The target is an anti-sigma factor from Nocardia, possibly just one domain of it.

Target sequence: MTEPEVAVPEVAAPEDAVPEDTVVTVRIPAAAERLPTLPTLRALAVATAVAAGLGARESGEVRDALSRVAEALLTRTVPGSAVDGRLTGRAGTVLVRLQAVTRAGPLPRTAVGAATPSLTHSAAAFRGPFDGTAGGHPTVVDLCWACQE

Starting minibinder: MKIVKLKIYDIDLDDDLPVEITIKSSKKYAKELIGFLFEAFEEFKKQSPNSLNTSKLKKQYKKLYKKYSDK

Structure prediction before any mutation:
């Protein structure tokens, strides 16, 4: 017996009554000037990490890794497109997804590999970008920091 | 839950879309997030005073801070 299509108001049950995630989304046009953009991303990363309960050192690591990966993606993003990012902070965990259409293949491992070495975590591994081989291909970089404490 | 939207315009790029930022957080946390953004803006302004439409961005941050600082 379903309610007479009174849609289950998922909107009326806002995201589970549990402690809410902090979610930051950002869209950075490929043409955006990096000087004002990167400091802003660094501040957002710190704020998200603090919201997730990470300490100052760990928050700095999130900040620096995000900045490095975002800059690497912006350098390779097809002109006229953008990098889309989503940062989620929740009880001891920071998740970052960056997406772009990049030219000339996948990101170099050096741009991504240094992003997480300081946080011990289940997802210290990245969800690597797709290995597109055509010019402009969809690329997704997932980063995760999980505090073991 | 509060949703904060911000656009950053580069004064030197007439034809481009702004960097768009959306923050979804509890009201309790929004003040802190906006404070971090304001600090980043002030630091950037010291380094590159002419590369950003700083008066517009400052106005946006002040409005947001005021809105969310009312406990």

All structures and effects on binding here are a model's predictions, not measurements.

## Round 1: L33F

L33F was predicted to enhance affinity over the starting design and became the running best. In the binder's first helix, L33 had packed only against target A47. The phenylalanine also reached T22, V24, L44 and T48, spanning a target strand and helix. The pose shifted too, and binder I21 picked up target T40, so the gain may not have come from the ring's own packing.

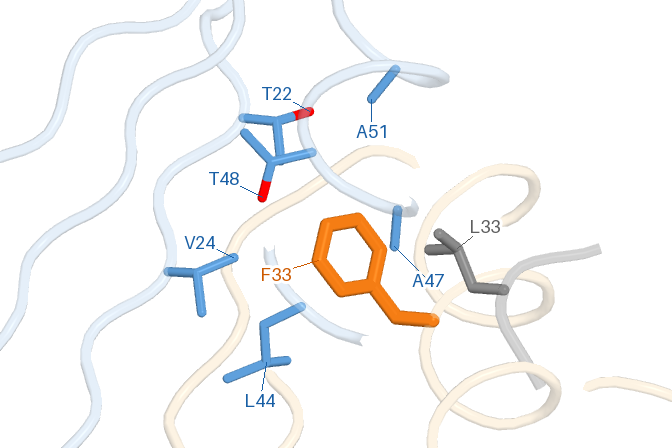
L33F beside target T22, V24, L44, A47, T48 and A51, with the old side chain gray, the new one orange and target residues blue. Dashes in these pictures mark polar contacts in a single prediction; a bond that most other predictions lack is treated as absent in the text.

## Round 2: F33W

Predicted binding after F33W was weaker. Tryptophan touched the same five target residues, but the pose moved, and binder I8, V19 and I21 lost their packing on target P36, L35 and T40. The larger ring probably fitted only by displacing the rest of the binder.

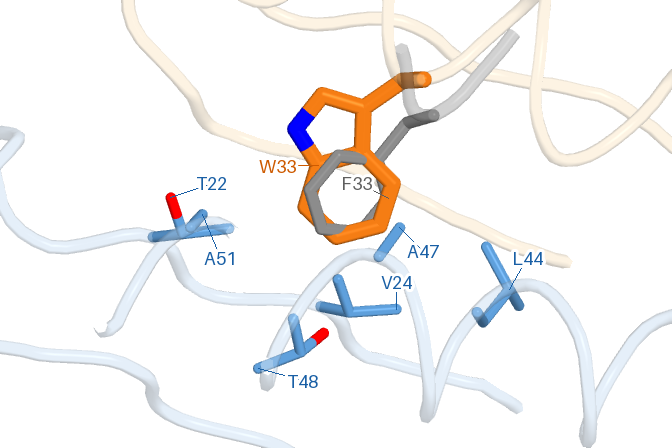
F33W with target T22, V24, L44, A47, T48 and A51.

## Round 3: K71T

The K71T variant seemed, in the model, to bind about as strongly as the running best and was not kept. Neither side chain at the binder's C-terminus made steady contact with the target.

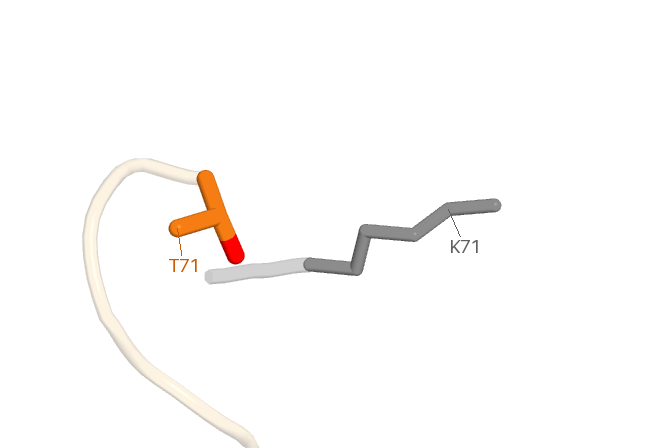
K71T, with the old binder laid onto the new pose and no target residue close enough to draw.

## Round 4: V19I

V19I made the binder better in the prediction and was carried forward. On the binder's second strand, valine had packed on target L35, and isoleucine added P36 and T37. The extra carbon likely filled space where this target loop enters a helix, while keeping the beta branching that suits strands.

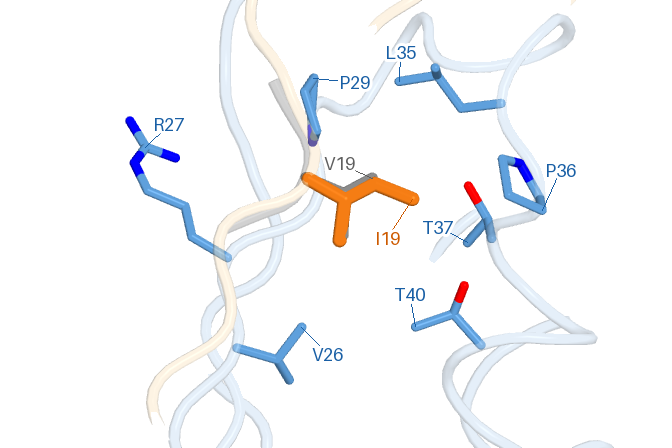
V19I with target V26, R27, P29, L35, P36, T37 and T40.

## Round 5: I23V and E32F

Together, I23V and E32F left computed binding about as it was, and neither was kept. Valine on the binder's strand still packed on target V24, while phenylalanine on its helix sat against target V50, which glutamate had only grazed. Elsewhere two contacts formed and one broke, with no net benefit.

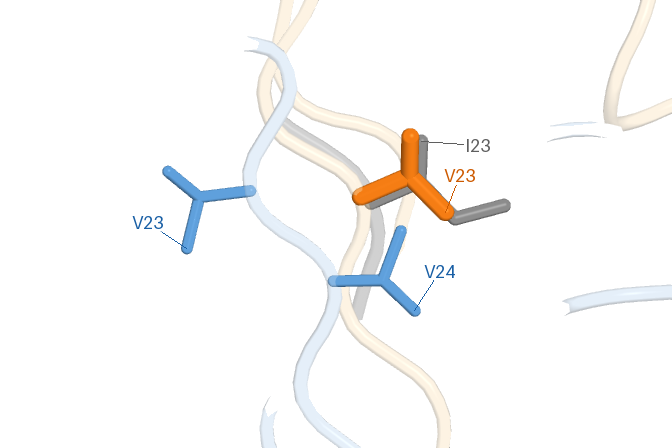
I23V with target V23 and V24.

## Round 6: I21R

I21R was predicted to reduce affinity sharply. Isoleucine on the binder's second strand had packed against target L44, whereas with arginine the model could not place the binder reliably. A long, charged side chain presumably could not be buried against that nonpolar surface.

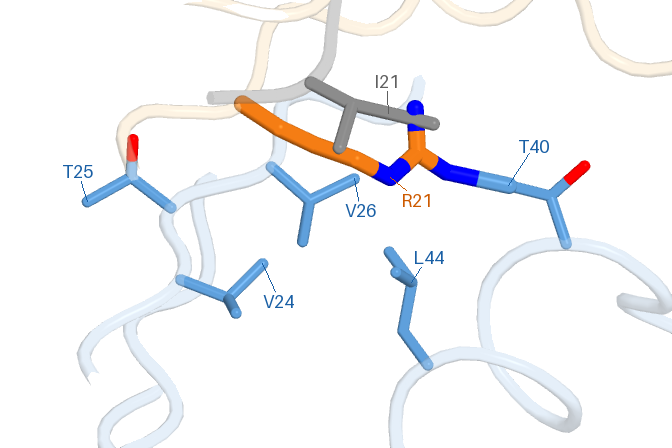
I21R with target V24, T25, V26, T40 and L44.

## Round 7: Y29H and E32I

Modelled binding after Y29H and E32I was stronger, and both joined the running best. In the binder's first helix, histidine kept tyrosine's contact with target A51. Isoleucine packed on target A47 and V50, replacing a glutamate that had hardly reached V50. Matching a nonpolar side chain to that patch plausibly helped, but neither substitution was tested alone, and the earlier pair containing E32F had brought no gain.

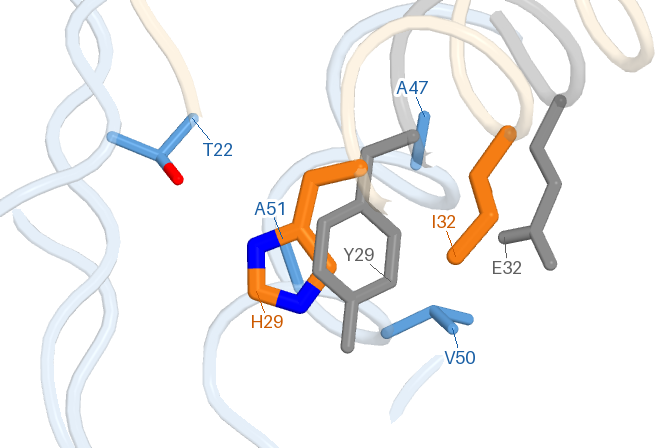
Y29H and E32I with target T22, A47, V50 and A51.

## Round 8: D12F

The D12F variant was expected to bind far less strongly than the running best. D12, in a binder loop, had formed a salt bridge with target R34, while phenylalanine lay against target E33 instead. Binder D10 also lost its R34 bridge and ended up near the like-charged E33, and binder I8 left target P36. The two aspartates apparently anchored this loop together.

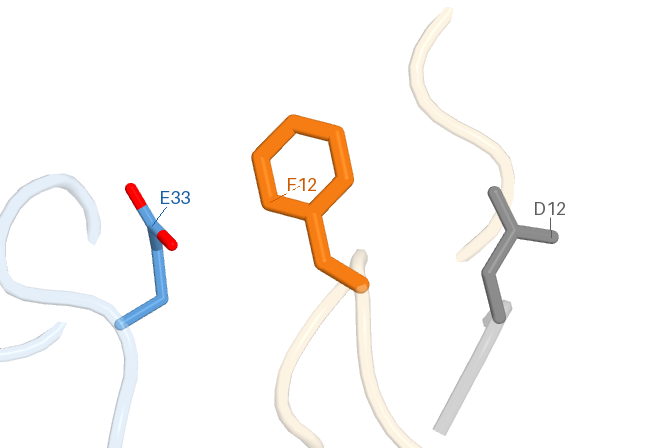
D12F with target E33, the old binder laid onto the new pose.

## Round 9: Y9K and S25A

Y9K with S25A made no real difference to predicted binding, so both were dropped. Binder loop position 9 only brushed target L35 with either side chain, and alanine on the second strand loosened serine's contact with target T22. Binder I19 gained target T40 while the D12 salt bridge disappeared, suggesting that losing this bridge alone need not be costly.

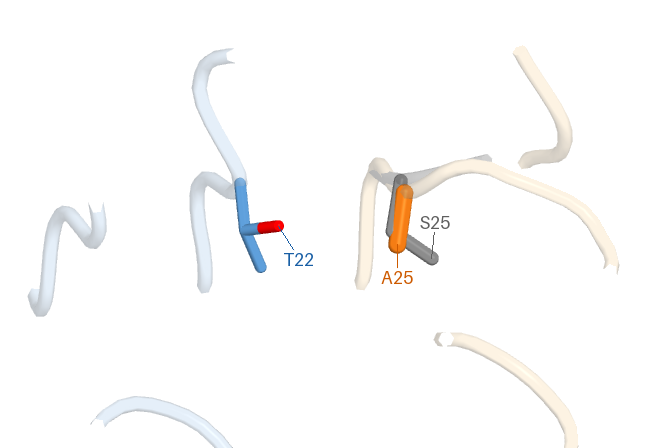
S25A with target T22.

## Round 10: F33V

F33V left modelled binding roughly unchanged, and phenylalanine stayed. Valine retained only target V24 and A47, but the neighbors rearranged: binder I21 traded target L44 for V26, and binder H29 hydrogen-bonded to target T22. These adjustments may have compensated. The large ring was evidently not essential here, and contacts alone do not explain why valine matched it when leucine had not.

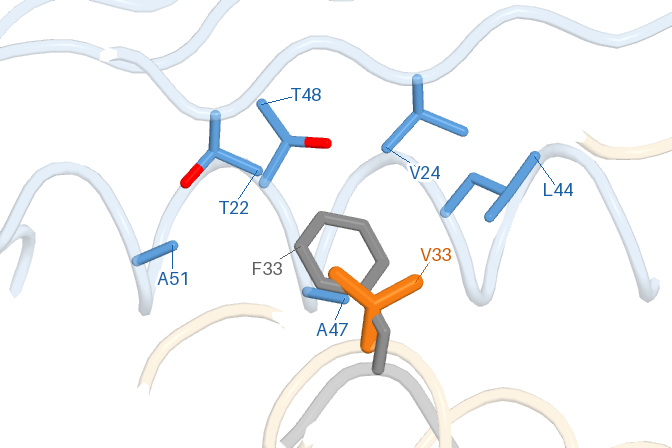
F33V with target T22, V24, L44, A47, T48 and A51.

## Round 11: L17M and S26R

L17M and S26R were predicted to enhance affinity, and both were adopted. Leucine, in the loop before the binder's second strand, had packed only on target P29. The longer, flexible methionine also reached G80, S81 and A82, and binder I19 gained target T40. Binder loop position 26 had no steady contact before or after, making methionine the likelier contributor, though the pair could not establish that.

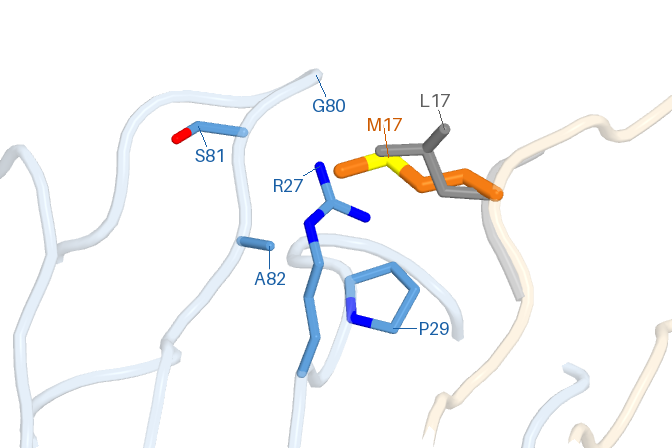
L17M with target R27, P29, G80, S81 and A82.

## Round 12: M17A

Computed binding after M17A was weaker. Alanine kept target P29 but lost G80, S81 and A82, and binder I19 came off target T40. With binder R26 still present, this supported the idea that methionine's reach mattered.

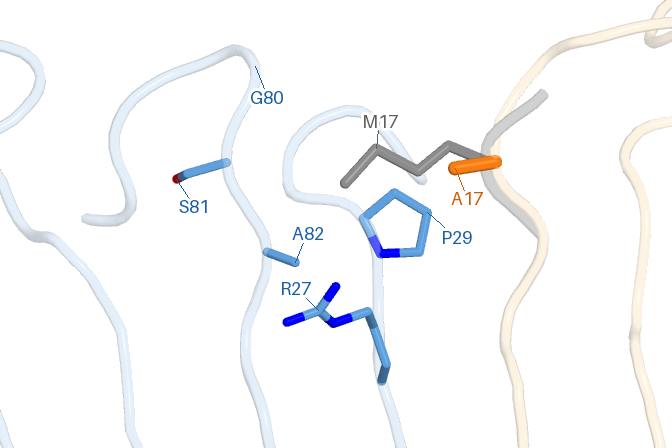
M17A with target R27, P29, G80, S81 and A82.

## Round 13: M1Y and T22R

With M1Y and T22R, the binder seemed to bind less strongly in the model. Its N-terminal methionine had packed on target E20, a contact tyrosine did not hold. Arginine on the second strand preserved the backbone hydrogen bond to target T25 but gave up threonine's strand-friendly branching. Either substitution could have been responsible.

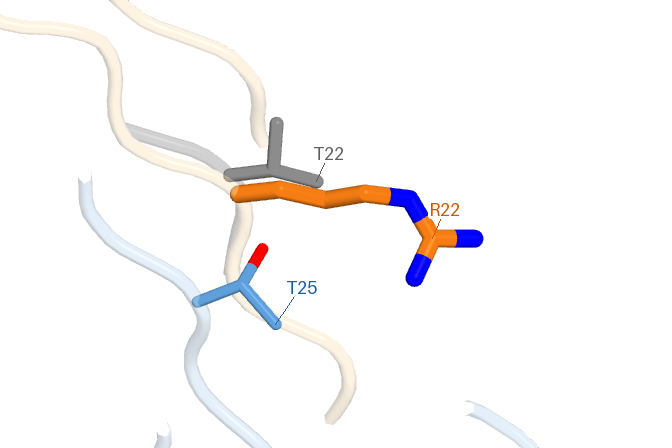
Binder T22R with target T25.

## Round 14: P18A

P18A made the binder worse in the prediction. This binder loop residue only skimmed target R27 and P29, and alanine added a faint touch on L35. Nearby residues gained contacts, while binder I21 lost target T40. The contacts offer no clear explanation, though proline's rigidity may have helped position the following strand.

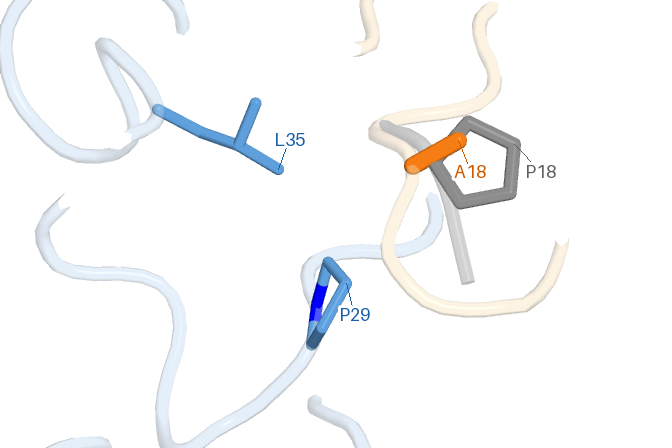
P18A with target P29 and L35.

## Round 15: D12F and F36E

Combining D12F and F36E weakened predicted binding. Binder F12 packed on target R34 but could not replace the salt bridge. In the binder's helix, glutamate kept phenylalanine's contacts with target V46 and A47 and added A43, placing a charge on nonpolar surface. Since D12F had already hurt alone, the effect of F36E remained uncertain.

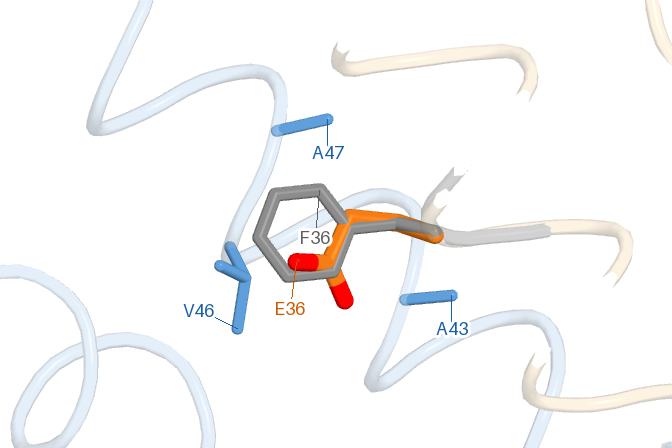
F36E with target A43, V46 and A47.

## Round 16: E20K

E20K was predicted to reduce affinity greatly. The backbone hydrogen bond from this binder strand position to target R27 survived, but binder D10 lost its packing on target R34, D12 its salt bridge, and I8 its contact with target P36. Placing a positive charge beside R27, and near the acidic loop that held R34, may have unsettled the region.

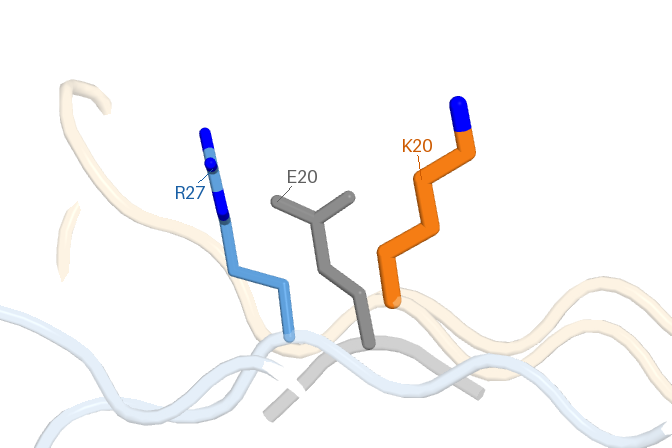
Binder E20K with target R27.

## Round 17: D12F and F44L

Modelled binding after D12F and F44L was weaker. The R34 salt bridge again vanished, leaving binder F12 just grazing target E33. In the binder's helix, F44 had covered target R34, L35 and P36, whereas leucine touched P36 and P39. The pose shifted and binder I19 lost target L35 and T40, but the harm could not be assigned to F44L with D12F present.

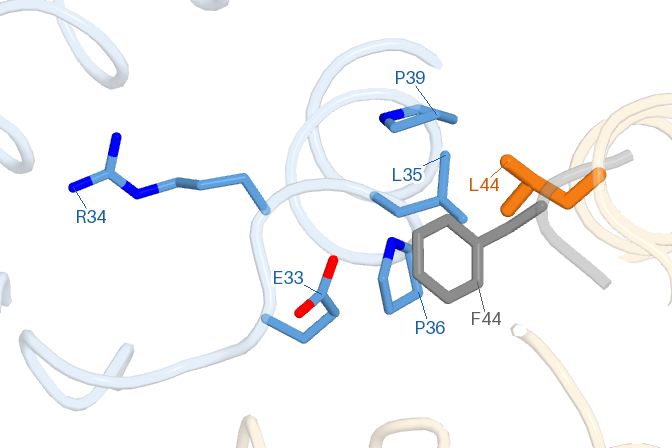
F44L with target E33, R34, L35, P36 and P39.

## What the predictions favor

The best design overall came from round 11. It carried L17M, V19I, S26R, Y29H, E32I and L33F, and was predicted to bind far better than the start.

Final sequence: MKIVKLKIYDIDLDDDMPIEITIKSRKKHAKIFIGFLFEAFEEFKKQSPNSLNTSKLKKQYKKLYKKYSDK

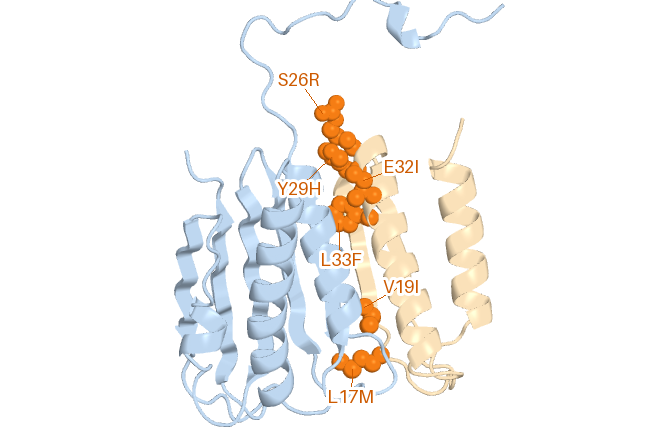
The final complex, with the target pale blue, the binder pale orange and side chains that differ from the start as orange spheres.

The predictions favor a binder strand whose positions 20, 22 and 24 pair through the backbone with target R27, T25 and V23. Between them, branched nonpolar residues suit the target: I19 on L35 through T40, I21 on T40 and L44, and I23 on V24. Just before the strand, the model prefers P18 and a long M17 reaching target G80 through A82.

On the binder's helix, the favored design puts nonpolar I32, F33 and F36 against the target helix around A47, with valine tolerated at 33, and F44 over target R34 through P36. Binder D10 and D12 supply negative charge for target R34. The predictions argue against arginine at binder position 21, lysine at 20, phenylalanine at 12, alanine at 17 or 18, and a ring as large as tryptophan at 33.